The target is a tail assembly chaperone protein, or possibly one domain of it, and the binder is a 90-residue helical minibinder.

Target sequence: MSNLSAFLHPVTAHEEKEIVISDRFRDEAGNPVPFKIRALTQEENDALIKQSTRRVKVNGQPTEQLDSVDFSRRLVVAATVEPDFKNSELCQAYGVLDPLQVPGKMLFSGEYSKLLQAINDLSGFGGAEDEVKN

Starting binder: MSAKELKELLREARDRMYEEPDSNNLEDFLEYFGDELIEGIKEYLIDNGEKLGLSEKVIKRMEEDEEFAMEVAYYYYDFALEELEKEENQ

The predicted pose of the binder on its target:
């Protein structure tokens, strides 16, 4: 017996999530506005890794190193549906044209870490540690 | 240039630039991409930039200010590539 159909038609209910990162972001009624995040496919994640991998010289030899700061910026921008960090009006409000700089200018360090953790959890990166803790 | 041609040239130029130590800066962008490809990126962003988050105001300024358009192309070329790849897979 083959369960091929399960893999042809996976359940998709977990692809987006809303999370309140900070109560500093409020609607007109004064209620906190959540961020909306999405899970990335492995293909998308591979693209971000490629974009964030640097060739540097270690003892005179070209070596590939992941620039983890750049990777986290690209991950946050790619995985955050709302706010859209690529929105140029939002970029200009934080004094930049480069979307990759917006999360770091908008968010306090704890808020940024919370957003990044939520993105990682939704995409399954943090699951092993969470599974141990449960 | 066609969307397919733009995608292929953009990916190749980016990959070549990223293979060099200490790359991924404006000077290397200008060197490895070259004028024709950068113009293609600018035109794509002007035609399609709203779905990438660019406002009408920014797009109009890109049409009027070549240096500004080049800066936007430098910041947005990876997002443009992602969008071009999505269009191919549809």
């Amino acid at each position: 017996m083959s369960n091929l159909s399960a893999f042809l038609h996976p359940v998709t209910a977990h692809e987006e999530k809303e999370i309140v990162i900070s109560d500093r972001f409020r609607d007109e009624a004064g209620n906190p506005v959540p961020f909306k995040i999405r899970a990335l496919t492995q293909e998308e994640n591979d693209a971000l890794i490629k974009q964030s991998t640097r060739r540097v010289k270690v003892n005179g030899q070209p070596t590939e190193q992941l620039d983890s700061v750049d990777f986290s910026r690209r991950l946050v921008v790619a995985a955050t549906v709302e706010p859209d960090f690529k929105n140029s009006e939002l970029c200009q409000a934080y004094g930049v044209l480069d979307p990759l700089q917006v999360p770091g200018k908008m968010l306090f360090s704890g808020e940024y870490s919370k957003l990044l953790q939520a993105i990682n959890d939704l995409s399954g990166f943090g699951g092993a540690e969470d599974e141990v803790k449960n | 240039m066609s969307a397919k041609e733009l995608k292929e040239l953009l990916r190749e130029a980016r990959d070549r630039m990223y293979e060099e130590p200490d790359s991924n800066n404006l000077e290397d962008f200008l060197e490895y991409f070259g004028d024709e490809l950068i113009e293609g990126i600018k035109e794509y962003l002007i035609d399609n930039g709203e779905k990438l988050g660019l406002s009408e105001k920014v797009i109009k300024r890109m049409e009027e200010d070549e240096e500004f358009a080049m800066e936007v192309a430098y910041y947005y070329y990876d997002f443009a590539l992602e969008e071009l790849e999505k269009e191919e897979n549809q």

The site on the target includes helical residues such as K50, Q51, R74, V77, S88 and P99, the strand from T53 to R55, and loop residues K86, N87, L97 and D98. All structures and binding effects described here are inferred by computation, and none has been observed. Each step mutates the incumbent, the best design so far, and is compared with it.

The first step makes Y18R+D78L+E82D, and the result is expected to be a much weaker binder. In the starting binder, Y18 on helix 1 rests against target Q51, while on helix 5 D78 forms a salt bridge with target R74 and E82 grazes Q51. The variant has no reliable placement, so its contacts cannot tell us which change matters.

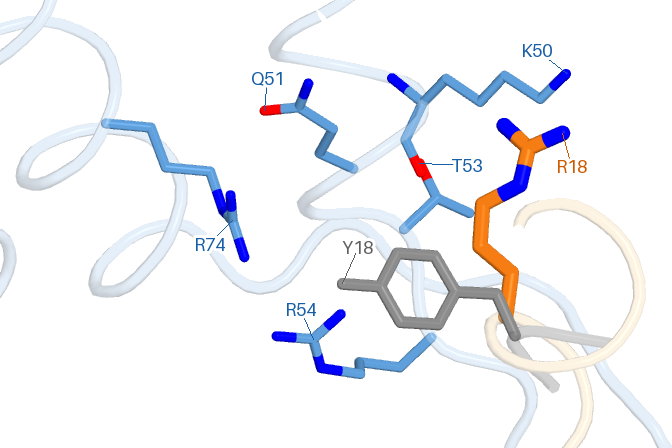
Y18R, overlaid on the earlier pose near target K50, Q51 and R54, with the old side chain gray, the new one orange and target residues blue. Throughout, dashed lines are the polar contacts of just the one model drawn; the description keeps to bonds found in a majority of the models.

With P21Y+G53Y, much weaker binding is expected, and no convincing complex emerges. Both are binder loop positions: P21 lies against target K57, and G53 makes a backbone-to-backbone hydrogen bond with target S88. Proline and glycine have unusual backbone preferences, so tyrosines may reshape these loops.

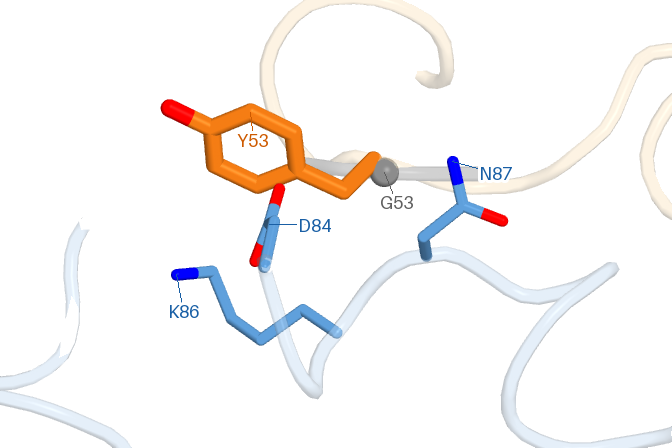
G53Y, overlaid on the earlier pose beside target D84, K86 and N87.

S55E+Y75F+D78E is expected to give a far weaker binder, with an uncertain pose. Binder loop residue S55 hydrogen-bonds to target S88 and touches target E89, which a glutamate might repel. The helix 5 mutations look mild, removing a hydroxyl from the ring that lies on target L97 and D98 and lengthening the acid paired with target R74, but neither can be cleared of blame.

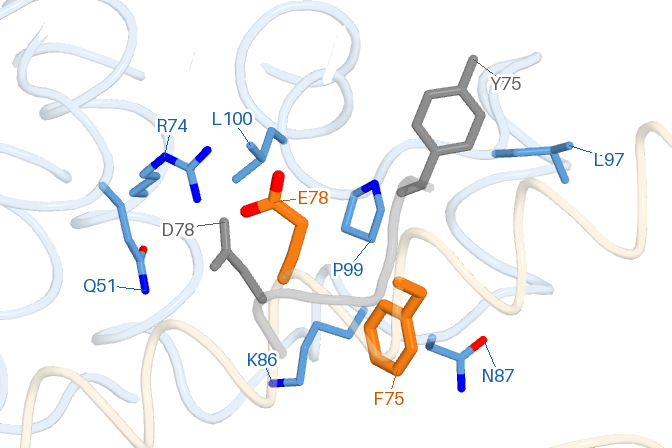
Y75F and D78E, overlaid on the earlier pose near target R74, L97 and P99.

Next comes S55L+V58L+F68I, for which we expect much weaker binding. Leucine cannot make the side-chain hydrogen bond of binder S55. V58L enlarges a helix 4 residue already against target S88, and F68I removes a helix 5 ring from target L97. The pose is unreliable, though a poor fit around S88 is a plausible cause.

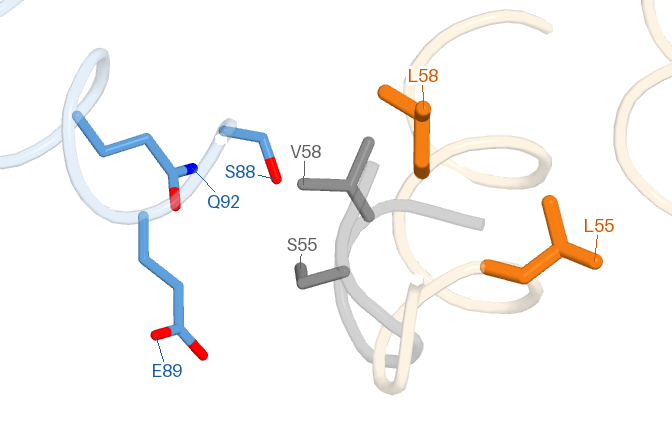
S55L and V58L, overlaid on the earlier pose by target S88, E89 and Q92.

Y76R+D78L is expected to make a stronger binder, and it becomes the incumbent. On helix 5, R76 keeps the tyrosine's hydrogen bond to the backbone of target K86 and its contact with target P99. L78 gives up the salt bridge to target R74 and packs against target Q51. An exposed salt bridge often gains little over hydration, so packing may be a good trade, although the mutations are not separated. D78L also appeared in the first step, which shows how a group's result can mislead about one member.

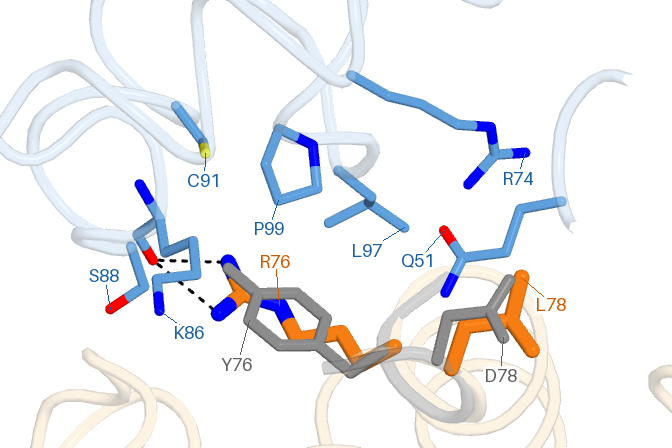
Y76R and D78L among target Q51, R74, K86 and P99.

After E19A+E82D, the design is expected to be a weaker binder. In the incumbent, E19 on helix 1 forms a salt bridge with target R55, which alanine scarcely reaches. Binder D82 escapes the like-charge approach of E82 to target E44 and only brushes target A47 and Q51. The lost salt bridge is the likelier cost.

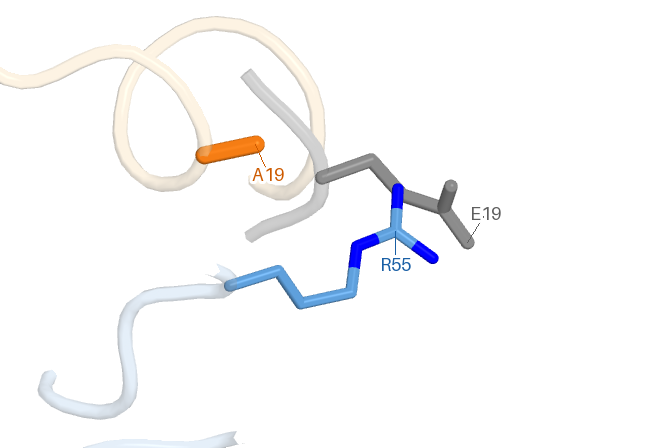
E19A next to target R55.

The pair M17E+Y75W yields what is expected to be a far weaker binder, without a trustworthy pose. Binder M17 on helix 1 has no consistent target contact, so a charge there might act through the fold. Tryptophan may also be the wrong shape for the place binder Y75 occupies on target L97 and D98.

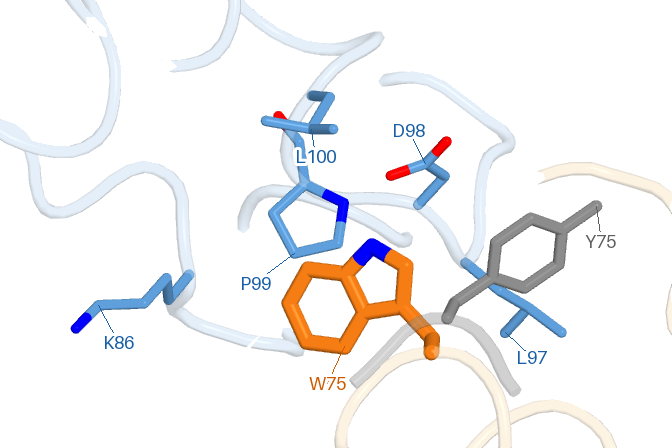
Y75W, overlaid on the earlier pose near target L97, D98 and P99.

For L54Y+F68M, the expectation is a much weaker binder. Binder loop residue L54 only skims target S88, but it sits between G53 and S55, which both bond to that serine. A bulky ring could disturb them, while methionine replaces the flat face that binder F68 offers target L97. The placement is too doubtful to decide between these explanations.

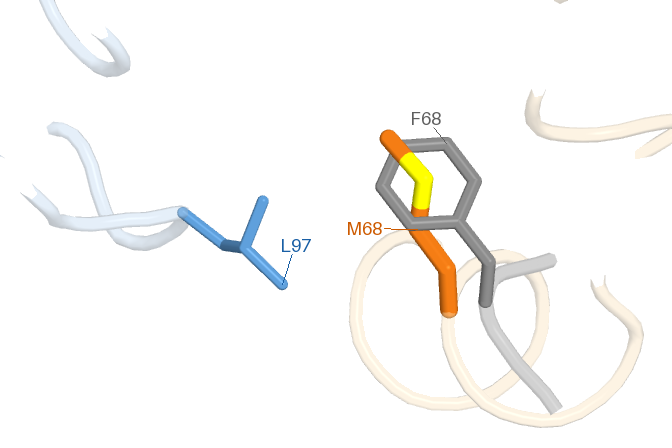
F68M beside target L97.

R14F+Y18R+L30M is expected to be a stronger binder and takes over as the incumbent, retaining R76 and L78. On helix 1, R14 had put a positive charge near target K50; F14 removes it and packs on target K50 and Q51. Binder Y18 had come to lie on target T53, R55 and E64, hydrogen-bonding to the last two, whereas R18 lies along target K50 and bonds to its backbone. M30 on helix 2, like the leucine before it, makes no steady contact, and binder R76 leaves target P99. Y18R was also in the first step, with R14 still present, so removing that neighboring charge may be what lets it fit.

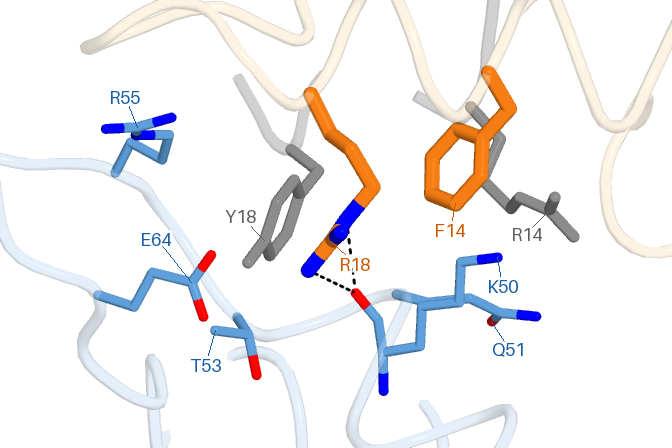
Y18R and R14F with target K50, Q51, T53, R55 and E64.

The step R18E+E71P is expected to leave a much weaker binder. Binder E18 loses the hold on target K50 and hardly touches target T53 and R55; a carboxylate cannot replace arginine as a hydrogen-bond donor. P71 still meets target L97, but proline may distort helix 5. Consistent with a wider shift, binder F68 comes off L97 and binder G53 loses one of its bonds to target S88.

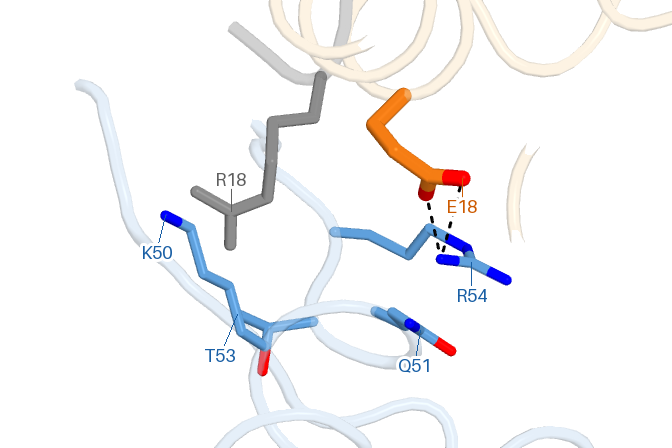
R18E near target K50, Q51, T53 and R54.

From Y32F+S55D+E82D we expect a far weaker binder. Position 32 on binder helix 2 makes no steady contact with either residue, and D82 moves away from target E44 without finding a partner. Binder D55 keeps its backbone hydrogen bond to target S88 but loses the side-chain one, suggesting that the serine hydroxyl matters.

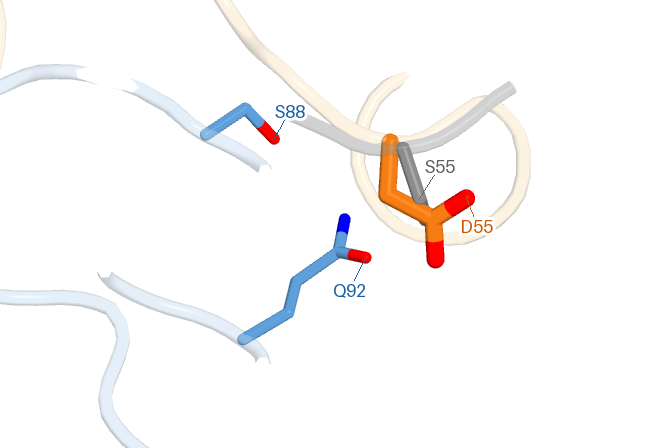
S55D by target S88 and Q92, with the old binder overlaid on the new pose.

F14R+R18Y+L78N is expected to be a much weaker binder. Binder R14 again sits near the like charge of target K50, Y18 returns to target T53, R55 and E64, and R76 regains target P99. These restored contacts do not appear to compensate, which supports the F14 and R18 pairing. However, binder N78 may share the cost, since it offers target Q51 a polar amide in place of leucine.

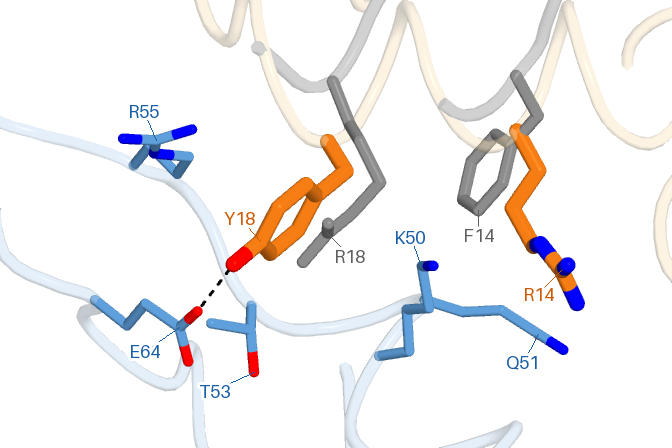
R18Y and F14R with target K50, Q51, T53, R55 and E64.

Making R18Y+Y75R+L78D gives a design expected to bind far more weakly, with no dependable pose. It replaces the binder arginine bonded to target K50 and puts charges where the incumbent packs against target L97, D98 and Q51. Target D98 and R74 could in principle pair with those charges, but nearby opposite charges are evidently no guarantee.

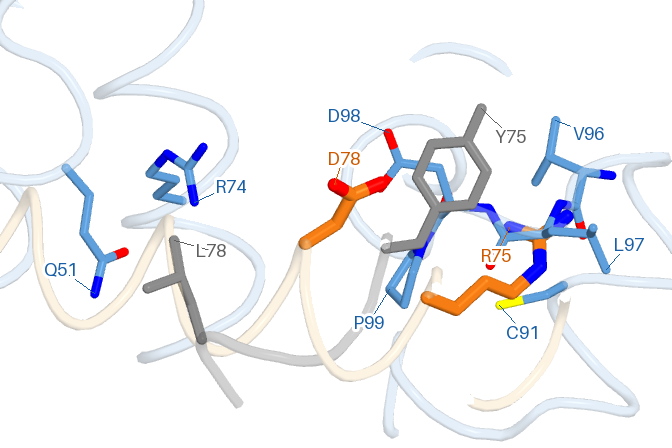
Y75R and L78D, overlaid on the earlier pose near target Q51, R74, L97 and D98.

A much weaker binder is the expected result of P21A+L54F+Y75I, and its position on the target is unresolved. Binder P21 and L54 only graze target R55 and S88, respectively, so any effect may come through loop shape. At binder position 75, isoleucine is hydrophobic but may not cover target L97 and D98 as tyrosine does.

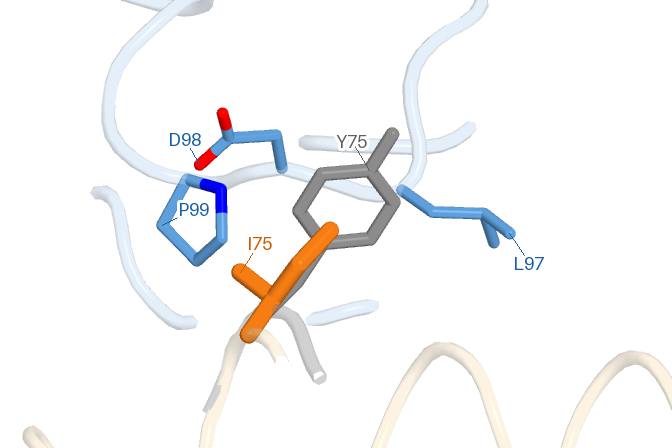
Y75I, overlaid on the earlier pose beside target L97, D98 and P99.

With P21E+Y75N, binding is expected to be far weaker, and the complex is uncertain. Glutamate loosens the binder loop near target R55, and asparagine offers target L97 little nonpolar surface. Every replacement of binder Y75 has accompanied a large predicted loss, which suggests a close fit, although none is tested alone.

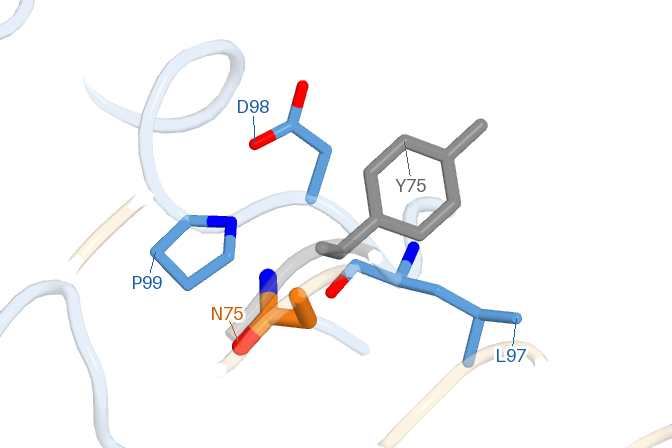
Y75N, overlaid on the earlier pose beside target L97, D98 and P99.

G53D+L54V+E71Y is expected to produce a much weaker binder, lacking a credible pose. It alters the binder loop that hydrogen-bonds to target S88 and puts a ring where binder E71 meets target L97. As with G53Y, the loop may need glycine's conformational freedom, but the other mutations could contribute.

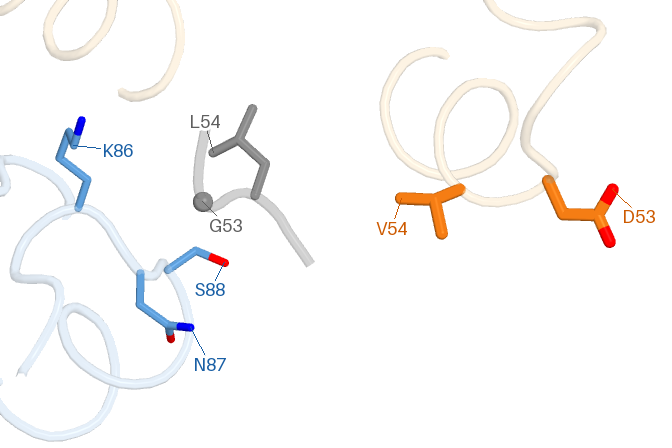
G53D and L54V, overlaid on the earlier pose near target K86, N87 and S88.

The best design overall carries R14F+Y18R+L30M+Y76R+D78L. It is expected to be a much stronger binder than the starting design, and its interface is predicted with confidence.

Final binder: MSAKELKELLREAFDRMREEPDSNNLEDFMEYFGDELIEGIKEYLIDNGEKLGLSEKVIKRMEEDEEFAMEVAYYRYLFALEELEKEENQ

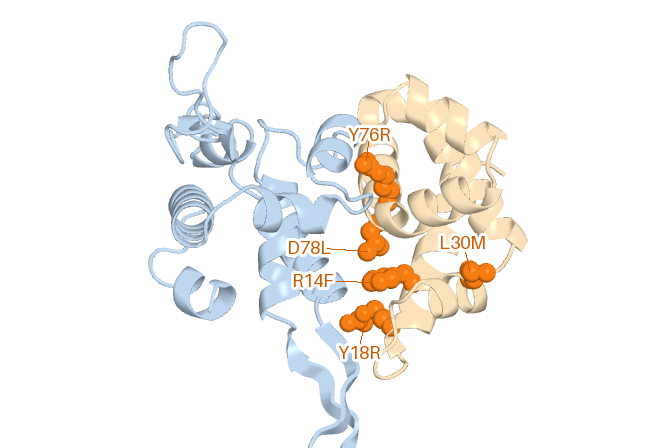
The final complex, with the target pale blue, the binder pale orange and side chains that differ from the start as orange spheres.

The predictions favor a binder that holds several parts of this target at once. At target K50 and Q51, they favor nonpolar packing from binder F14 and L78, with R18 donating a hydrogen bond to the K50 backbone. Binder acids D15 and E19 complement target K50 and R55. At target S88, the preference is for a loop with glycine at binder position 53 and serine at 55, backed by V58.

Along helix 5, the predictions favor binder F68 and Y75 against target L97, joined by E71, with R76 bonding to the backbone of target K86. Binder F79, never mutated, covers target V77, K86 and P99. They argue against a positive charge at binder position 14, acid or bulk in the loop facing target S88, proline in helix 5, and replacing binder P21 or Y75. Shortening binder E82 to relieve its clash of charge with target E44 never appears in an improved design. Because the mutations come in groups, these preferences are firmer for combinations than for any single residue.